The surface this nanobody covers on endoribonuclease L-PSP is mostly helical. One helix presents small glycine and alanine residues among charged side chains, with a second helix, several loops and a little strand nearby.

Target sequence: MSIKRFNSNSRLSGAVTFGELVFLSGQVPGDSRDAAGQTAEVLAKIDGLLAEAGSDKDHLLSATIYLSDIGRDFAAMNEVWSQWLSPDMAPTRTTLQAQLARPEVLVEITVIATRR

Starting nanobody: EVQLVESGGGVVQPGGSLRLSCAASGFTINLYYMSWVRQAPGKGPEWVSYIAGTIGFTRYADSVKGRFTISRDNSKNTLYLQMNSLRPEDTALYYCAKPKSFENPFDFDLSSQGTLVTVSS

Co-folded model of the target and the binder:
């Protein structure tokens, strides 16, 4: 099986495929200032990366969601996440609090998917 | 082939409205960041608005918030910009784009040629 890499730089790839598996680097938001907007921006990046790797949100296997302040932001993040998913297509999910790379970053999400 | 073709520009009086269209071919617009950018005479480009991802999340520049509405019709693979309450400072060449990222809105994978909007009395 060959490894393919997408959206790469000197430190990471946005997506990597190995056989049927698709791995995404953790995605961070754009310029939105609240958790709902940041979650939507992250999920839009995930939509695009999955598509480039031959996958989509209906082929998710696993998701890890990092929040800088889980008590404050869980509900807002979860509302957007739930709206984004297709019915009956939820992956496994872990949600936890972590100190993220920059103080303005409230949410980061990484996913593993399968190819279509 | 992959392309963006815009239409709908013209001359309008202050307070008027225009609707810009941007037809995409060769890719599915609802999977990406799709944006409108404008460039006034003698100025650099200014990001106007985007719509992103399968959820259709939208953002607007402060200068147009409340007056402009970005939208798309996924069945026609077409992006729109409804521009209301137009002002002389909205005069610019408007084009649609598929930027590489939110963080660098002028680094495009693809952009249209542009359509002129002139707001004058």
């Amino acid at each position: 099986m060959s490894i393919k890499r997408f959206n790469s730089n000197s430190r990471l790839s946005g997506a990597v495929t190995f056989g049927e598996l698709v791995f995404l680097s953790g995605q961070v938001p754009g310029d939105s200032r609240d958790a709902a907007g940041q979650t939507a921006e992250v999920l839009a990046k995930i939509d695009g990366l999955l598509a480039e790797a031959g996958s989509d949100k209906d082929h998710l296997l696993s998701a890890t969601i990092y929040l800088s302040d889980i008590g404050r932001d869980f509900a807002a993040m979860n509302e957007v996440w739930s709206q984004w998913l297709s019915p009956d297509m939820a992956p496994t999910r872990t949600t936890l609090q972590a100190q993220l790379a920059r103080p303005e970053v409230l949410v980061e999400i990484t996913v593993i998917a399968t190819r279509r | 082939e992959v392309q963006l073709v815009e239409s709908g520009g013209g001359v309008v009086q202050p307070g008027g409205s225009l609707r810009l269209s941007c037809a995409a071919s060769g890719f599915t617009i609802n999977l990406y960041y799709m944006s409108w950018v404008r460039q006034a005479p003698g100025k650099g480009p200014e990001w106007v608005s985007y719509i992103a991802g399968t959820i259709g999340f939208t953002r607007y520049a402060d200068s147009v918030k409340g007056r402009f509405t970005i939208s798309r019709d996924n069945s026609k693979n077409t992006l729109y910009l409804q521009m209301n309450s137009l002002r002389p400072e909205d005069t610019a060449l408007y084009y649609c784009a598929k930027p590489k990222s939110f963080e660098n809105p002028f680094d495009f994978d693809l952009s249209s040629q542009g359509t002129l909007v002139t707001v004058s009395s």

Numbering is sequential along each chain, not by an antibody scheme. All structures and outcomes are computed rather than measured, with binding changes reflecting how a structure predictor rates each variant's interface. Mutations are made in the template, the best nanobody so far.

## Design 1

What do L31K and G53M do to binding? They are predicted to be deleterious. In the template, binder L31 shares a backbone hydrogen bond with target G48, while binder G53 grazes target A44 and D47. Methionine may crowd that helix, but the variant cannot be placed reliably.

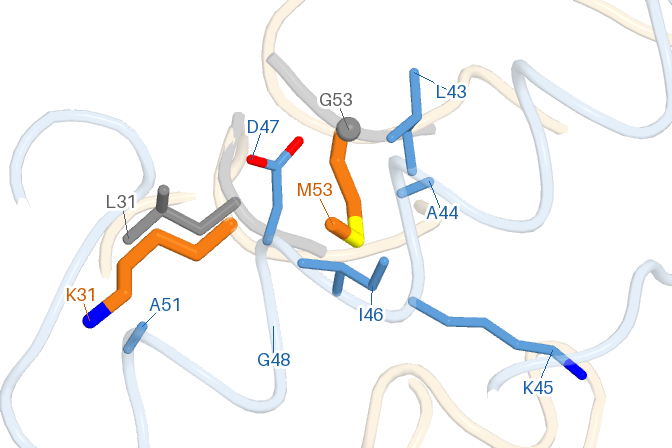
L31K and G53M overlaid on the template's pose near target A44, D47 and G48, with old side chains gray, new ones orange and target residues blue. In every panel, a dashed line is a polar contact in that particular model; the text goes by what most predictions agree on, which may be fewer bonds.

## Design 2

How does G53Y fare with I55T? The prediction is deleterious. No dependable pose emerges, but tyrosine may be too bulky beside target A44, and threonine offers less nonpolar surface where isoleucine meets target Q83.

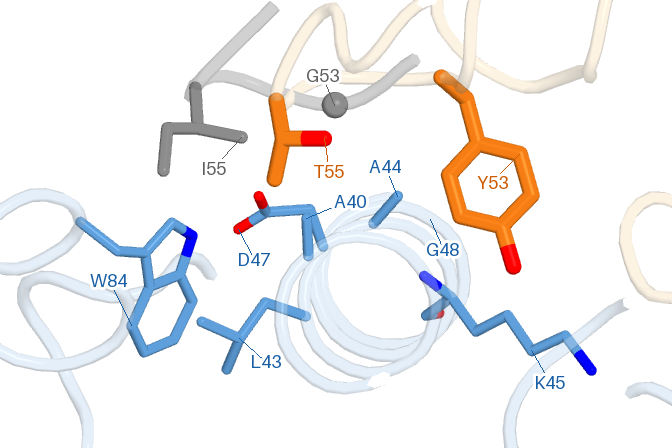
G53Y and I55T near target A44, D47 and W84.

## Design 3

What follows from L31N and Y33I? This pair is predicted to be strongly beneficial, and both mutations enter the template. Binder N31 keeps the backbone bond to target G48 and adds packing against A51. Binder I33 rests on target A44, where tyrosine had no steady contact; a compact hydrophobic side chain plausibly suits alanine's methyl group.

Elsewhere, binder Y32 gains a hydrogen bond to target E52, binder F102 trades target G30 and E41 for N7 and L49, and binder F57 leaves target E41. Neither mutation can be credited alone.

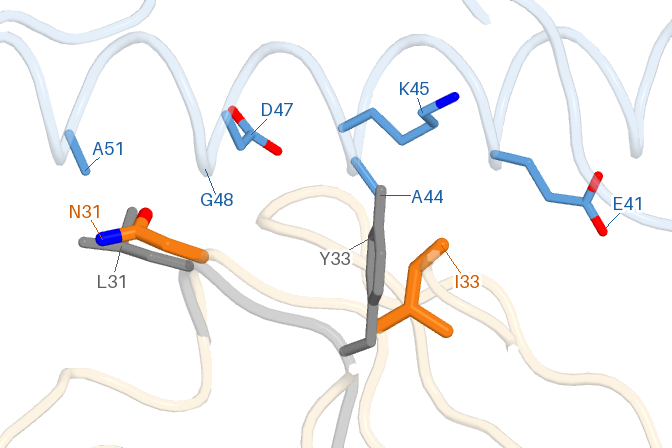
L31N and Y33I near target A44, G48 and A51.

## Design 4

What happens with G53I and R59K? A strongly deleterious effect is predicted. Template R59 hydrogen-bonds to target S32 and forms a salt bridge with E41. Lysine keeps the charge but has less reach, and isoleucine may crowd the helix, though the variant's placement is uncertain.

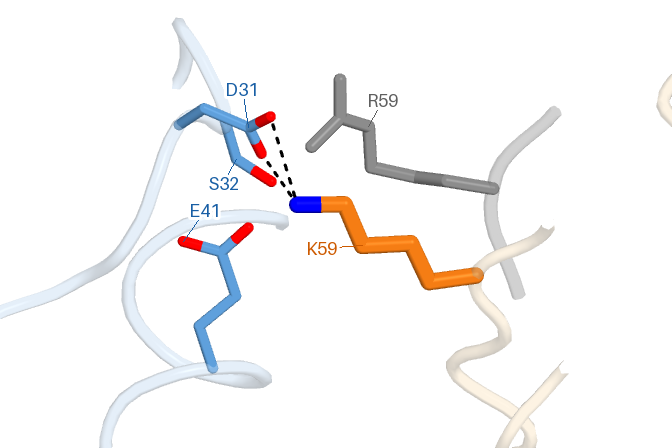
R59K near target D31, S32 and E41.

## Design 5

How does reverting N31L combine with Y50R? The result is predicted to be strongly deleterious, and no clear binding mode emerges. The mutations remove the asparagine against target A51 and the tyrosine that hydrogen-bonds to target S32 and E41. Arginine complements glutamate's charge but may not reproduce the ring's fit.

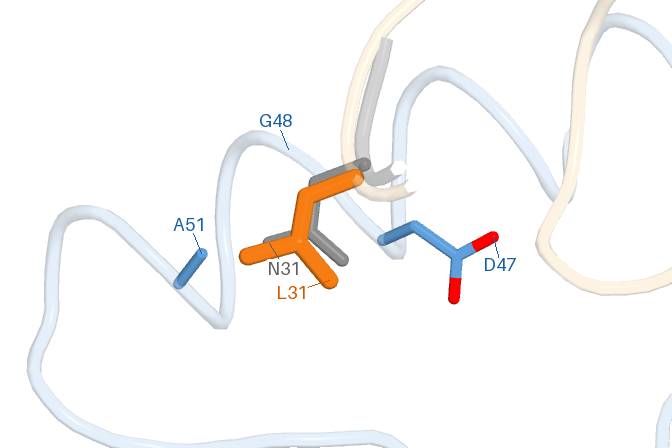
N31L overlaid on the template's pose near target D47, G48 and A51.

## Design 6

What if two tyrosines change, through Y32R and Y50N? This is predicted to be highly deleterious. Binder R32 only brushes target G48 and A51, losing the bond to E52. Binder N50, probably too short, makes no steady contact, and the salt bridge from binder R59 to target E41 also disappears.

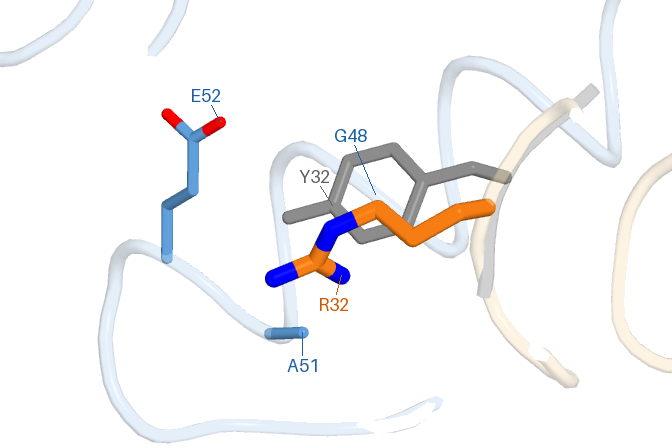
Y32R near target G48, A51 and E52.

## Design 7

What is the effect of I55W with F102Y? The prediction is strongly deleterious. Template I55 lies against target Q83 and W84, and template F102 against target N7 and L49. Either larger side chain might disturb this fit, but there is no trustworthy pose to inspect.

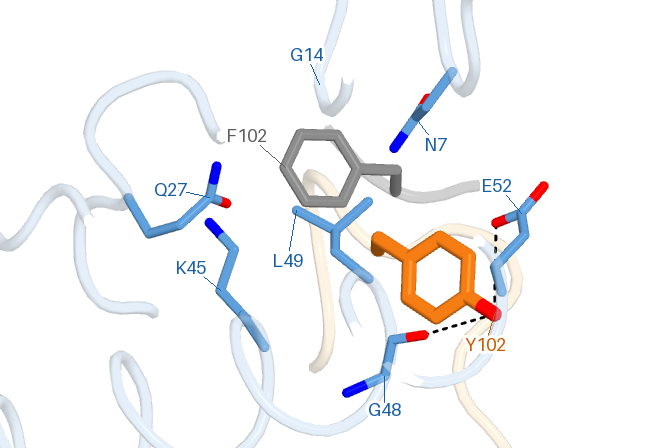
F102Y near target N7, Q27 and L49.

## Design 8

And F102Y with T54V? This too is predicted to be strongly deleterious. Valine keeps the backbone bond to target D47 but lacks threonine's hydroxyl, losing side-chain hydrogen bonds to target D47, K57 and W84. Binder Y102 adds contacts with target G14 and Q27, which apparently do not compensate.

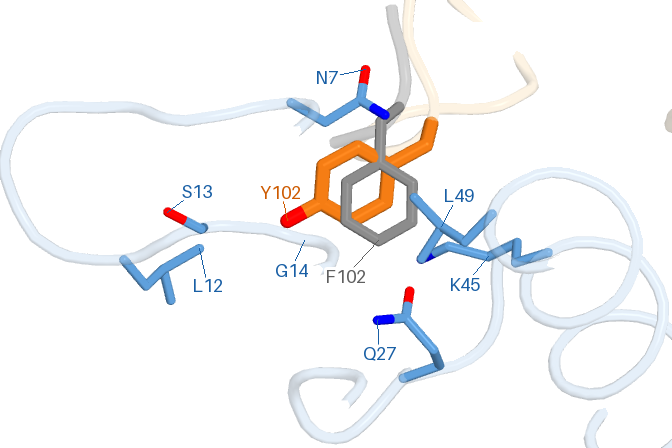
F102Y near target N7, G14, Q27 and L49.

## Design 9

What about F102Y alongside I33Q? Again a large deleterious effect is predicted. Glutamine puts a polar amide where isoleucine covers target A44, a plausible mismatch, although the variant's contacts are unresolved.

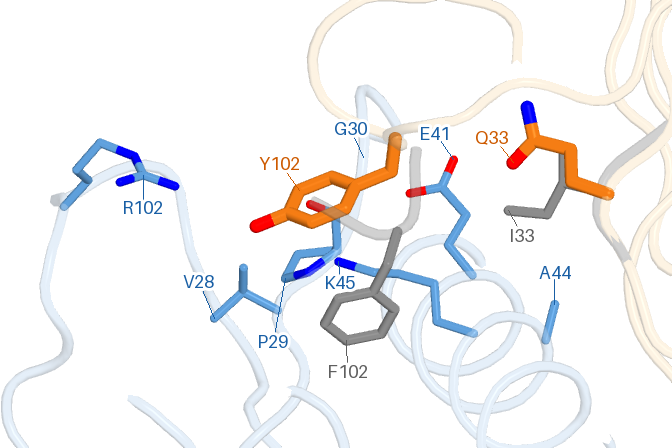
I33Q and F102Y overlaid on the template's pose near target E41, A44 and K45.

## Design 10

How do R59H and E103D affect binding? They are predicted to be highly deleterious. Neither new residue holds a steady contact, so position 59 loses target S32 and E41, and position 103 loses its hydrogen bond to target N9. Both side chains may simply be too short.

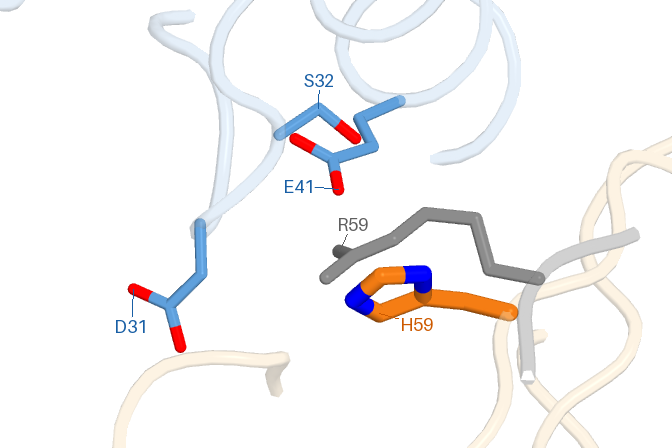
R59H near target D31, S32 and E41.

## Design 11

What comes of Y50P and T54N? The pair is predicted to be strongly deleterious, with no reliable placement. Proline cannot supply tyrosine's hydrogen bonds to target S32 and E41 and may distort the nanobody's strand. Asparagine may also upset the polar network around target D47.

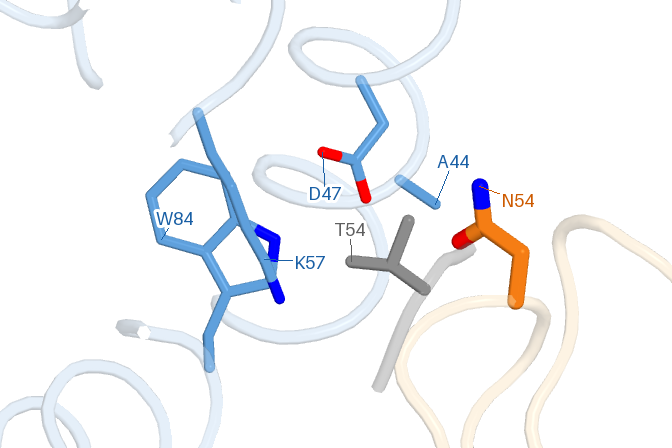
T54N near target D47, K57 and W84.

## Design 12

How do the adjacent mutations A52T and G53K fare? Their predicted effect is strongly deleterious. Both original residues skim target A44, and the variant has no convincing pose. Such light contact may reflect a close approach with no room to fill.

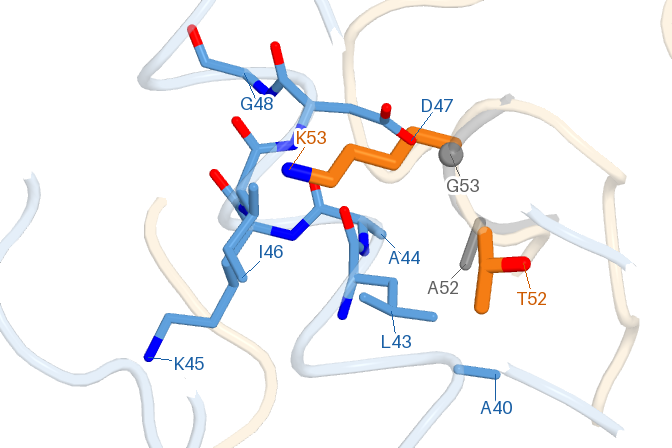
A52T and G53K overlaid on the template's pose near target A44 and D47.

## Design 13

What do the charges of N31D and Y32K bring? They are predicted to be deleterious. The pose shifts: binder D31 loses the backbone bond to target G48, perhaps repelled by target D47. Binder K32 finds no steady partner, despite its charge complementing target E52.

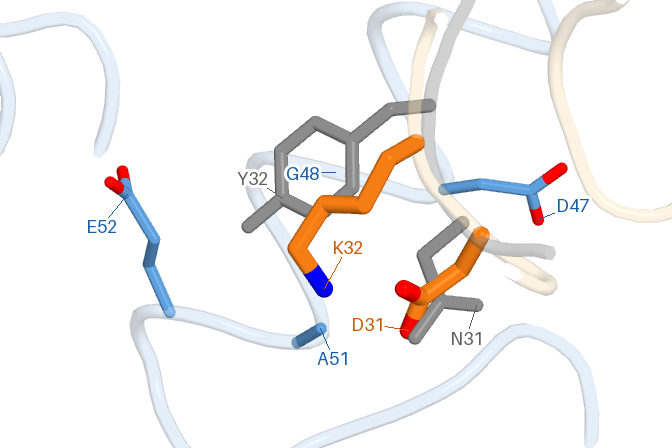
N31D and Y32K near target D47, G48, A51 and E52.

## Design 14

What about two tryptophans, I33W and P105W? The prediction is deleterious. Binder W105 gains contact with target D31, but position 33 moves from target A44 to K45, and binder F102 leaves target L49. The lost hydrophobic packing may outweigh the additions.

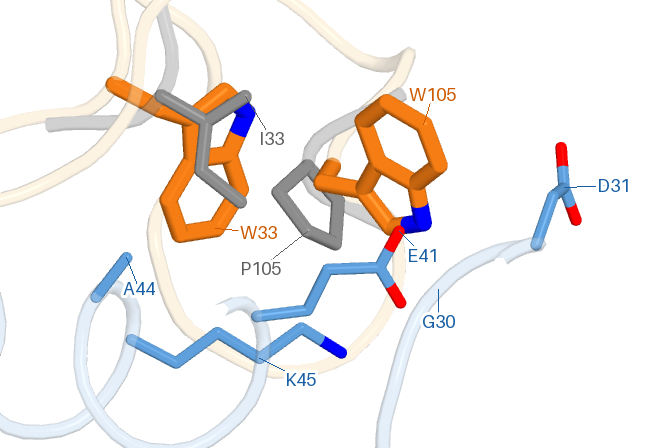
I33W and P105W near target D31, A44 and K45.

## Design 15

What results from F57Y and F102P? They are predicted to be beneficial, and both join the template. Binder Y57 covers target G37 and A40 as phenylalanine did. Binder P102 leaves target N7 and lies against G48, L49 and E52.

Binder E103 exchanges its hydrogen bond to target N9 for one to Q27, while binder Y32 loses its bond to target E52. Proline may settle the loop against the helix, though its contribution is not isolated.

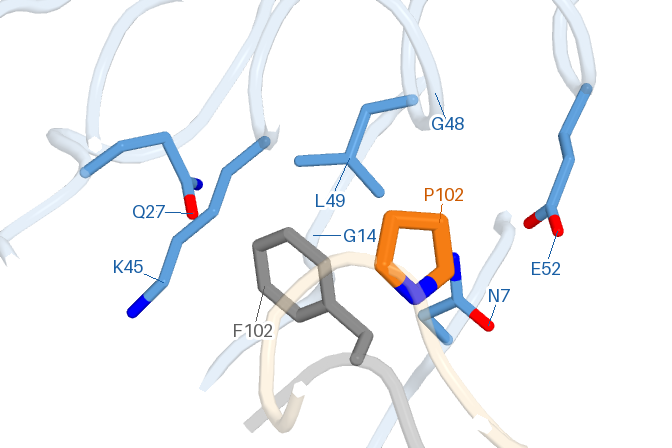
F102P near target G48, L49 and E52.

## Design 16

What if E103F and D107G remove two negative charges? The change is predicted to be deleterious. Binder F103 touches more of the target, adding N7, L12 and G14, but cannot hydrogen-bond to Q27 through its side chain. That bond may matter more than the packing. Position 107 has no steady contact either way, though glycine could loosen the loop.

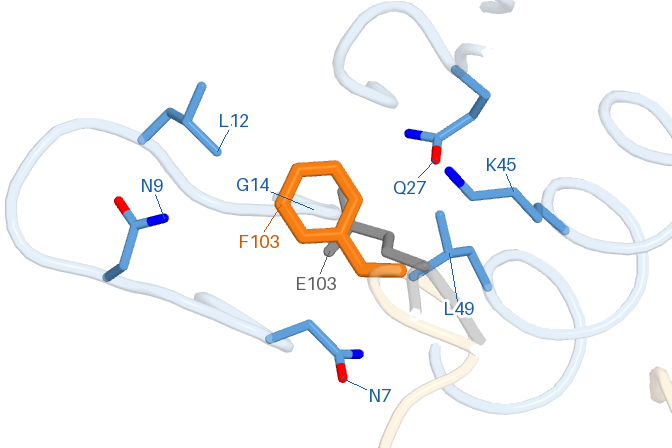
E103F near target N7, L12, G14 and Q27.

## Design 17

How does G53A fare with F106W? A strongly deleterious outcome is predicted, and the binding geometry is uncertain. Even a methyl group may be too much beside target A44 and D47, or tryptophan may not fit where binder F106 meets target D31.

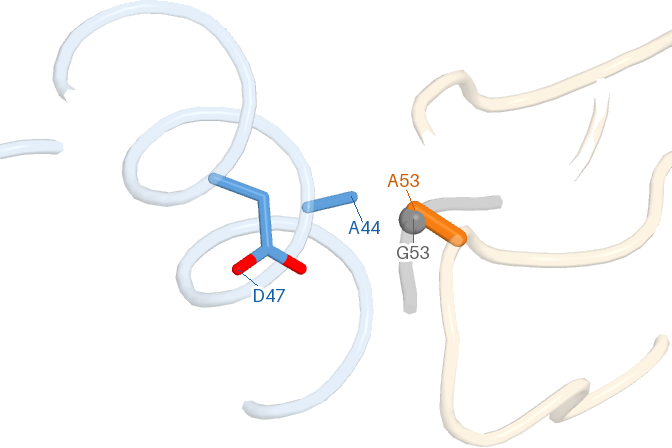
G53A near target A44 and D47.

## Design 18

What do T54N and R59H do together? They are predicted to be highly deleterious. Binder N54 retains hydrogen bonds to target D47 but loses those to K57 and W84, and binder H59 loses the salt bridge to target E41. Weakening both polar sites probably explains the result.

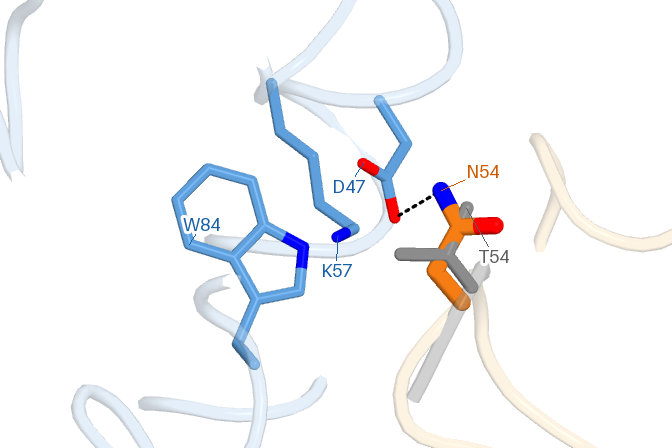
T54N near target D47, K57 and W84.

## What this target wants

The best design overall is design 15, carrying L31N, Y33I, F57Y and F102P. Relative to the start, this set is predicted to be strongly beneficial, and the interface is modelled with confidence.

Final nanobody: EVQLVESGGGVVQPGGSLRLSCAASGFTINNYIMSWVRQAPGKGPEWVSYIAGTIGYTRYADSVKGRFTISRDNSKNTLYLQMNSLRPEDTALYYCAKPKSPENPFDFDLSSQGTLVTVSS

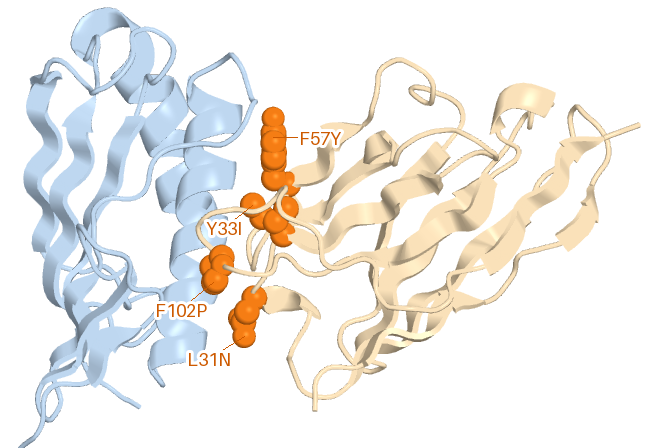
The final complex, target pale blue and binder pale orange, with side chains that differ from the start as orange spheres.

The predictions favor precise polar contacts: binder T54 bonding to target D47, K57 and W84, binder Y50 and R59 holding target E41, and binder E103 reaching target Q27.

Around these, they favor close packing on the helices. Binder N31 and Y32 cover the patch at target G48 and A51, binder I33 meets target A44, and binder P102 lies on target L49. An aromatic ring at binder position 57 covers target G37 and A40, while binder I55 fits against target V80, Q83 and W84.

Because mutations come in pairs, individual preferences remain inferences. Still, the predictions favor keeping binder G53, since every design replacing it lacks a reliable pose. They also argue against swapping the polar anchors for lookalikes, placing positive charge at binder position 32, or adding aromatic bulk merely to touch more surface.